# Fitting a nanobody to serum response factor binding protein 1

The site on serum response factor binding protein 1 posed a mixed chemical problem. Its helices, short strands and loops presented nonpolar surface beside charged side chains and exposed backbone. A binder had to cover the greasy parts without leaving polar groups cut off from water and short of partners.

Target sequence: LGETQPAFIRRPPTVICYICGREYGTQSISIHEPQCLKKWHIENDQLPKHLRRPEPKKPEVVSIGAKGYYDLDALNESAWQSAQAQLVPCNICGRTFLPDRLIVHQRSCKPKTPK

Starting nanobody (VHH) sequence: EVKLVESGGGLVQPGGSLRLSCAASGRISGIINVGWYRQTPGKQRDLVAGIYPGDLTLYGDSVKGRFTISRDNTKNTVYLQMNSLKPEDTAVYYCAAWEVYYGYLDDLDYWGQGTQVTVSS

All structures and binding outcomes here were computed, with no experimental measurements behind them. A script chose the swaps and applied them to the best design so far, called the incumbent. Residues are numbered sequentially along each chain rather than by an antibody scheme, and swaps always refer to the binder, whose variable loops are CDR1, CDR2 and CDR3.

## Design 1: Y102W

When Y102W was modeled, the complex was about as stable as before. In CDR3, Tyr102 lay against the target's Ile16 and Trp80, and tryptophan met the same partners. The larger ring apparently found nothing more to use, and the starting design remained the incumbent.

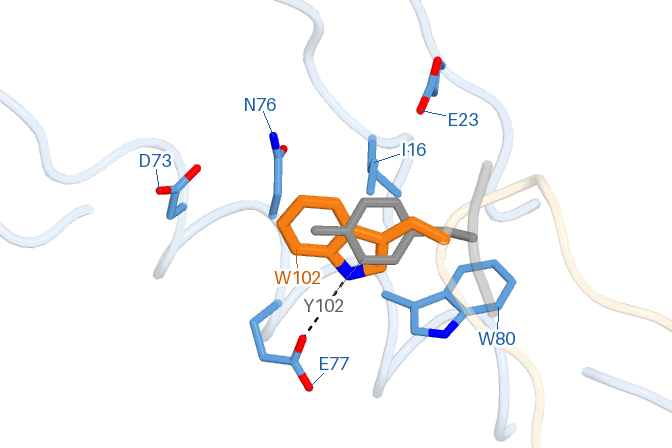
Y102W is shown with the old side chain gray, the new one orange, and target residues, including Ile16 and Trp80, blue. The close-ups each come from a single predicted structure, whose polar contacts are dashed; the text counts only contacts that most of the models share.

## Design 2: Y52M

With Y52M, predicted binding suffered badly. Tyr52 in CDR2 rested on the target's Pro89, Gly94 and Thr96 and hydrogen-bonded to the Gly94 backbone. The variant could not be placed reliably, so the explanation is an inference: flexible methionine supplied neither the flat ring nor the hydroxyl.

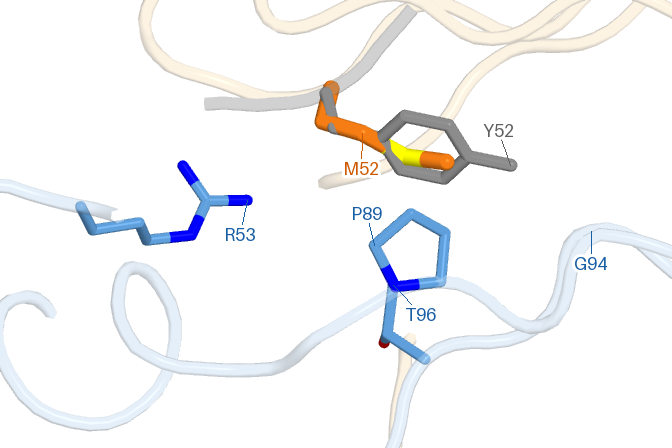
The Y52M variant is laid onto the earlier pose, beside target Pro89, Gly94 and Thr96.

## Design 3: Y102R + D107Q

Y102R + D107Q was predicted to improve binding, and this design became the incumbent. In CDR3, Arg102 kept tyrosine's contact with target Ile16 but lost Trp80. Asp107 had formed a salt bridge with target Arg95, whereas Gln107 hydrogen-bonded to the target backbone at Thr96. Exposed salt bridges compete with water, so a neutral partner can be a fair trade, but neither swap could be credited alone.

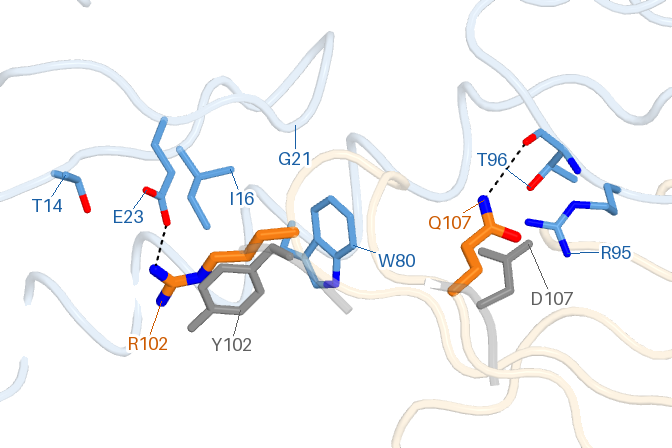
Y102R + D107Q is shown with target Ile16, Trp80, Arg95 and Thr96.

## Design 4: N33D

Against the incumbent, the computed outcome for N33D was a loss. Asn33 in CDR1 only grazed target Thr96. Aspartate formed a hydrogen bond with it, but binder Pro53 lost its contact with target Ala85. The new bond may not have repaid that loss and the cost of stripping water from a charge.

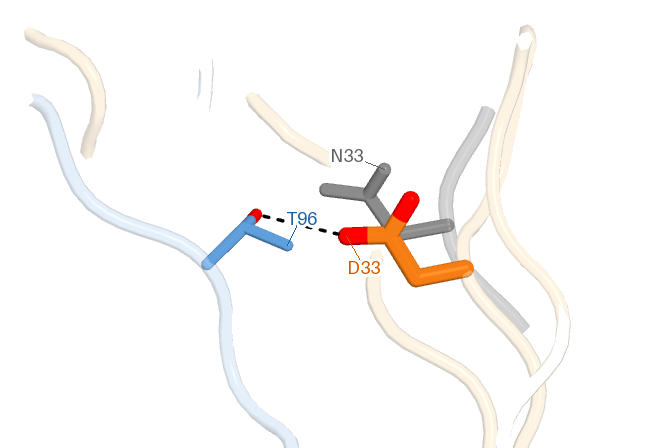
N33D is shown beside target Thr96.

## Design 5: Y52L

In the Y52L variant, modeled binding was far weaker than in the incumbent. Binder Tyr52 had touched target Pro89 and Thr96 and bonded to the Gly94 backbone, while the leucine variant gave no trustworthy arrangement. Hydrophobic bulk alone seemed a poor substitute for tyrosine.

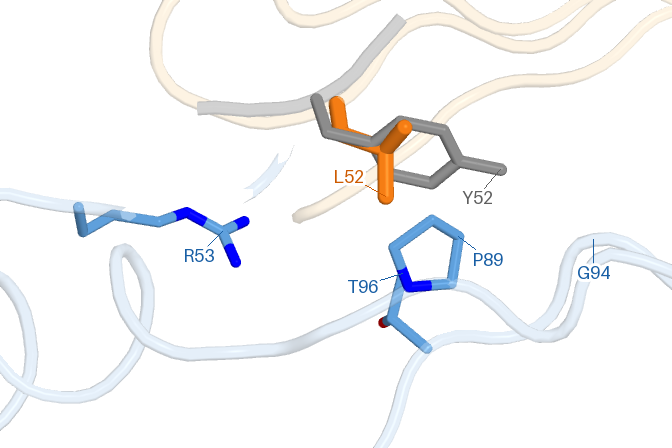
Y52L is shown with target Arg53, Pro89, Gly94 and Thr96.

## Design 6: Y101L

When Y101L was modeled, the complex was stabilized, and the swap was carried forward. Both side chains at this CDR3 position merely brushed target Trp80, so their own contacts did not explain the gain. Nearby, however, binder Tyr104 gained packing against target Cys20. Leucine may have helped indirectly, by letting the loop settle differently.

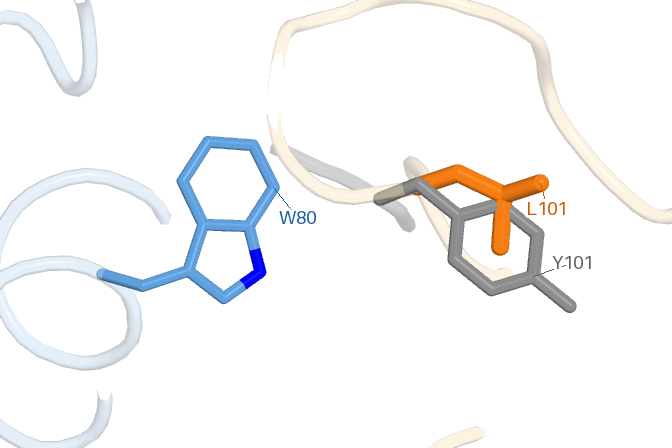
Y101L is shown beside target Trp80.

## Design 7: L101F + R102F

With L101F + R102F, predicted binding suffered. In the incumbent, binder Arg102 now lay along target Ile16, Asn76 and Trp80 and formed a salt bridge with Glu77. Phe102 instead met target Cys20, Gly21, Trp80, Ala83, Gln84 and Leu87, while Phe101 made no lasting contact.

Binder Tyr104 lost its backbone hydrogen bond to target Cys20 and its packing against Cys20 and Gly21. Phe102 may have taken over surface that a neighbor already used well, though the swaps were not tested apart.

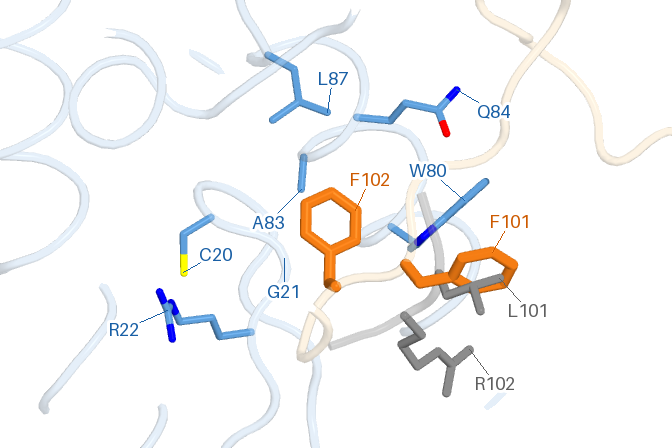
L101F + R102F is shown with the old binder laid onto the new pose, near target Cys20, Gly21 and Trp80.

## Design 8: N33E + Y52V

N33E + Y52V was predicted to weaken binding greatly. It put a charge in CDR1, where Asn33 had skimmed target Thr96, and removed the CDR2 tyrosine that bonded to target Gly94. No dependable pose emerged, so the contacts could not divide the blame.

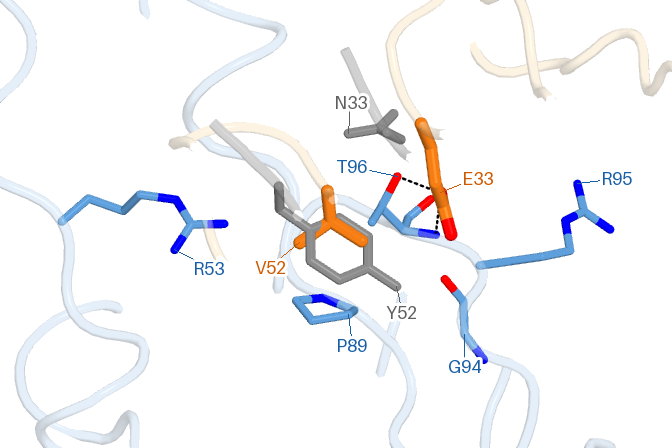
N33E + Y52V is shown with target Pro89, Gly94, Arg95 and Thr96.

## Design 9: L56V + Y104W

The computed outcome for L56V + Y104W was a loss relative to the incumbent. Leu56 in CDR2 had nestled against target Leu51, Arg53 and Pro89, but the shorter valine scarcely reached His50 and Leu51. Tyr104 in CDR3 had bonded to the target's Cys20 backbone and covered Cys20, Gly21, Trp80 and Leu98, whereas tryptophan found no stable seat.

Binder Pro53 also lost its hydrogen bond to target Arg53, although framework Tyr37 gained packing against target Cys93. Too little reach at one position, too much bulk at the other, or both could have been responsible.

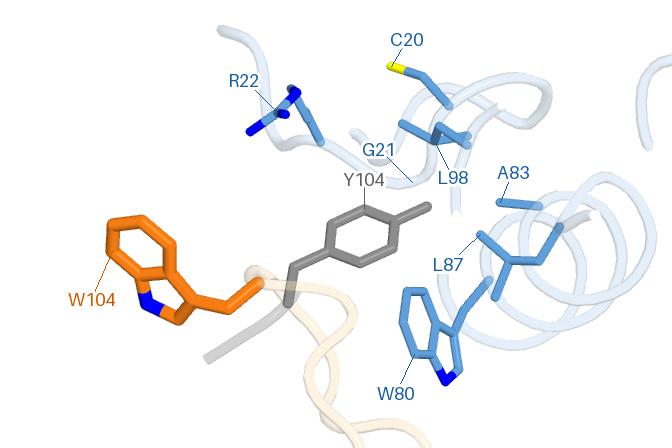
Y104W is shown with target Cys20, Gly21, Trp80 and Leu98.

## Design 10: P53A

In the P53A variant, modeled binding was about as strong as in the incumbent, which stayed. Like proline, alanine at this CDR2 position touched target Ala85 and hydrogen-bonded to target Arg53. That bond came from the binder's backbone, which probably explained why another small side chain served.

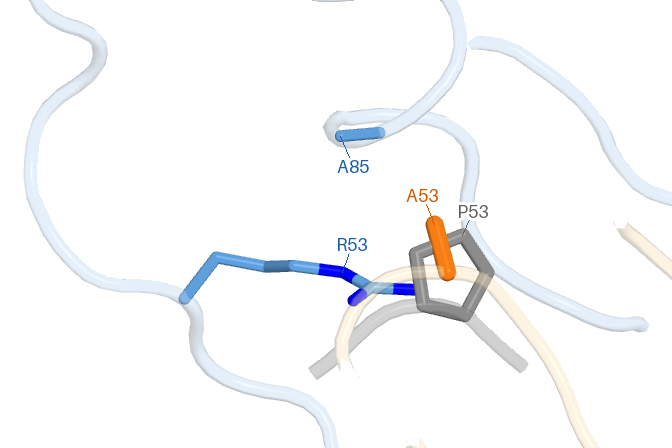
P53A is shown with target Arg53 and Ala85.

## Design 11: Y52L

When Y52L was modeled again, now with Leu101 in the binder, the complex was severely destabilized. Tyrosine's packing against target Pro89, Gly94 and Thr96 and its backbone bond gave way to an uncertain placement. The change in CDR3 had evidently not relieved the dependence on this CDR2 residue.

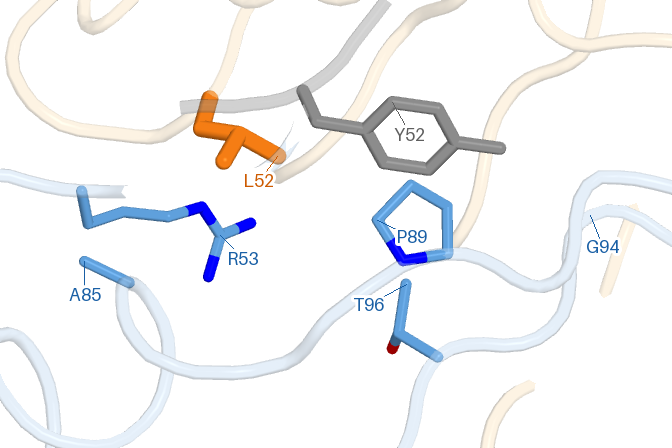
Y52L is shown among target Ala85, Pro89, Gly94 and Thr96.

## Design 12: W98F

With W98F, predicted binding improved, giving a new incumbent. Both rings at this CDR3 position leaned on target Arg95, and aromatic faces generally suit arginine's flat, charged end. The smaller ring may have fitted more comfortably, but the unchanged contact left the reason open.

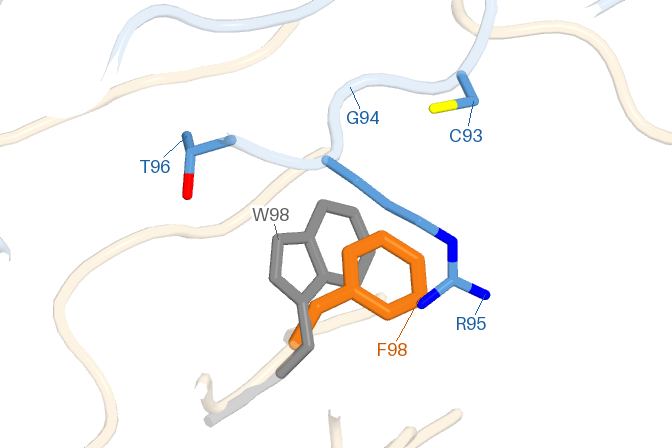
W98F is shown with target Cys93, Gly94, Arg95 and Thr96.

## Design 13: P53M

P53M was predicted to weaken binding. Methionine preserved the CDR2 contacts with target Arg53 and Ala85 and added Gln84. Yet binder Tyr104 lost its bond to target Cys20 and its packing against Gly21 and Trp80. Since alanine had been tolerated, the likelier trouble was that added bulk shifted the binder at CDR3's expense.

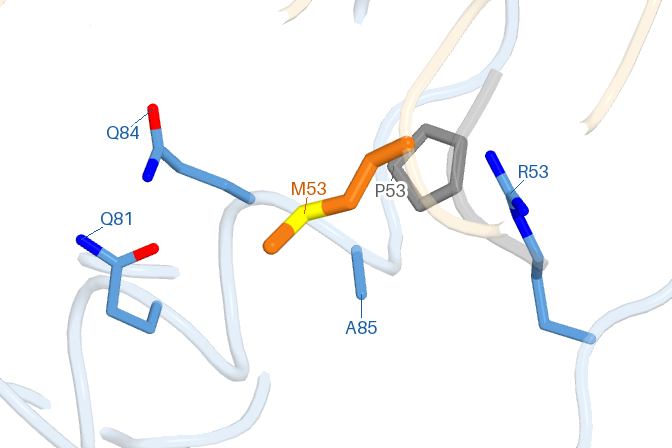
P53M is shown with target Arg53, Gln84 and Ala85.

## Design 14: I32N + L101K

The computed outcome for I32N + L101K was a wash, and the incumbent stayed. Ile32 in CDR1 had pressed against target Gln84, while asparagine only skimmed Gln81 and Gln84. Lys101, like leucine, hardly met target Trp80. Both positions seemed peripheral enough to accept polar residues, although opposing effects could have canceled.

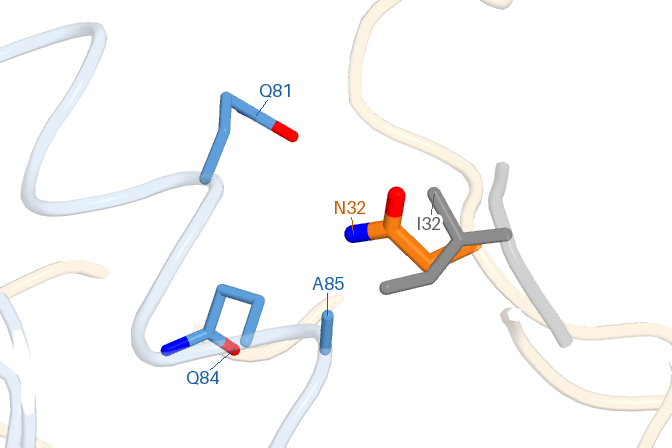
I32N is shown with target Gln81, Gln84 and Ala85.

## Design 15: V100I

In the V100I variant, predicted binding roughly matched the incumbent's, and valine was kept. Val100 in CDR3 touched target Trp80 and Gln84, whereas isoleucine retained only Trp80. Either branched, nonpolar side chain appeared adequate against that ring.

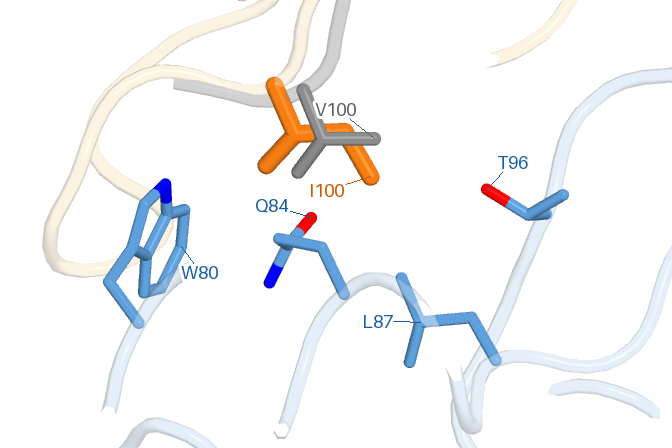
V100I is shown with target Trp80, Gln84 and Leu87.

## Design 16: Y52V

When Y52V was modeled alone, the complex was destabilized. Valine still reached target Pro89 but lost Gly94, Thr96 and the backbone hydrogen bond. Binder Leu47 also came away from target Ile92 and Gly94, and binder Gln107 lost the hydrogen bond it had by then formed with target Arg95.

New contacts, from binder Asn33 to target Gly94 and binder Pro53 to target Thr96, apparently did not compensate. The loss was milder than with methionine or leucine, but again suggested that tyrosine helped seat the surrounding interface.

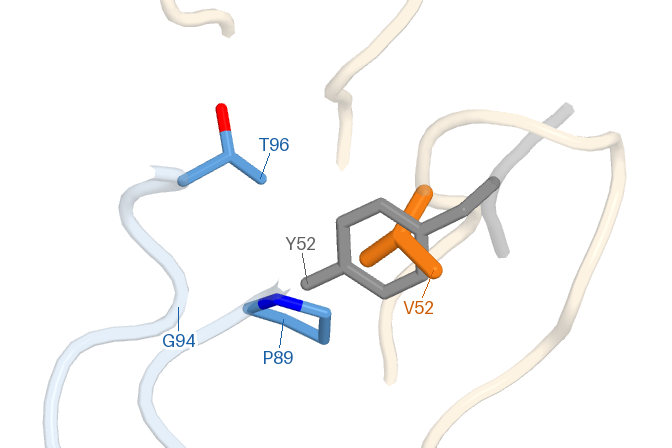
Y52V is shown with target Pro89, Gly94 and Thr96.

## Design 17: R102Q + G103P

With R102Q + G103P, predicted binding suffered. In CDR3, Gln102 kept target Trp80 but lost Ile16, Asn76 and the Glu77 salt bridge. Gly103 had brushed target Trp80, whereas proline brushed Gly21. Binder Tyr104 again lost its bond to target Cys20 and its packing against Gly21 and Trp80. The missing charge, proline's restriction of the loop backbone, or both could have caused the decline.

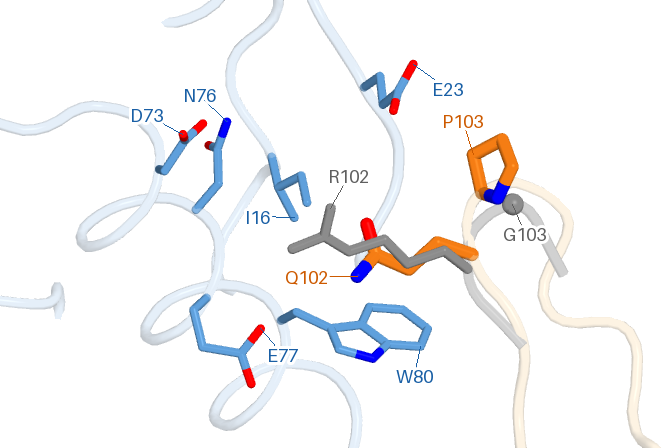
R102Q + G103P is shown with target Ile16, Asn76, Glu77 and Trp80.

## The final design

Design 12 was the best overall, carrying W98F + Y101L + R102 from Y102R + D107Q, all in CDR3. Its predicted binding was far better than the starting design's, although the interface was modeled with only moderate confidence.

Final sequence: EVKLVESGGGLVQPGGSLRLSCAASGRISGIINVGWYRQTPGKQRDLVAGIYPGDLTLYGDSVKGRFTISRDNTKNTVYLQMNSLKPEDTAVYYCAAFEVLRGYLDQLDYWGQGTQVTVSS

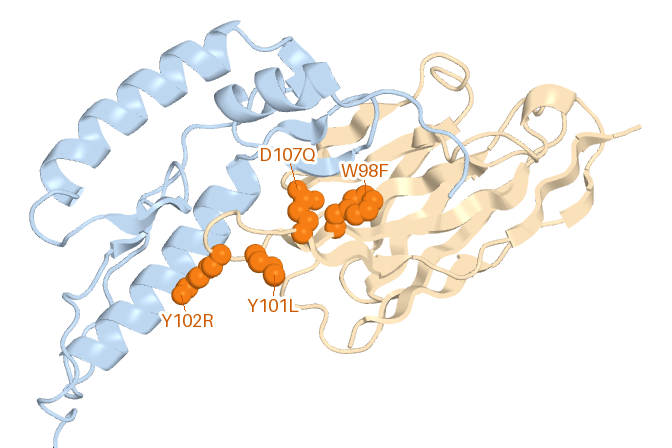
The whole final complex is shown with the target pale blue, the binder pale orange, and side chains changed from the start as orange spheres.

## What this target wants from a binder

The predictions favored two binder tyrosines that combined ring packing with a hydrogen bond to target backbone: Tyr52 at Gly94 and Tyr104 at Cys20. Every replacement tried for Tyr52 fared worse. The case for Tyr104 was less direct, since it was never swapped alone, but its contacts were lost in several poorer designs.

Around these, the predictions favored phenylalanine over tryptophan at binder position 98, a small residue at 53, and a branched nonpolar one at 100. Leucine outdid tyrosine at 101 despite little contact. Support for Leu56, for Arg102 near target Glu77, and for Gln107 near target Arg95 came only from paired swaps. Binder Asp109 formed a salt bridge with that same arginine, and binder Tyr37, Leu47 and Leu58 lined the target from Pro89 to Gly94, but none of these was varied.

The predictions argued against aliphatic replacements at binder position 52, a long side chain at 53, aspartate at 33, and changes that gained local contacts while unseating Tyr104.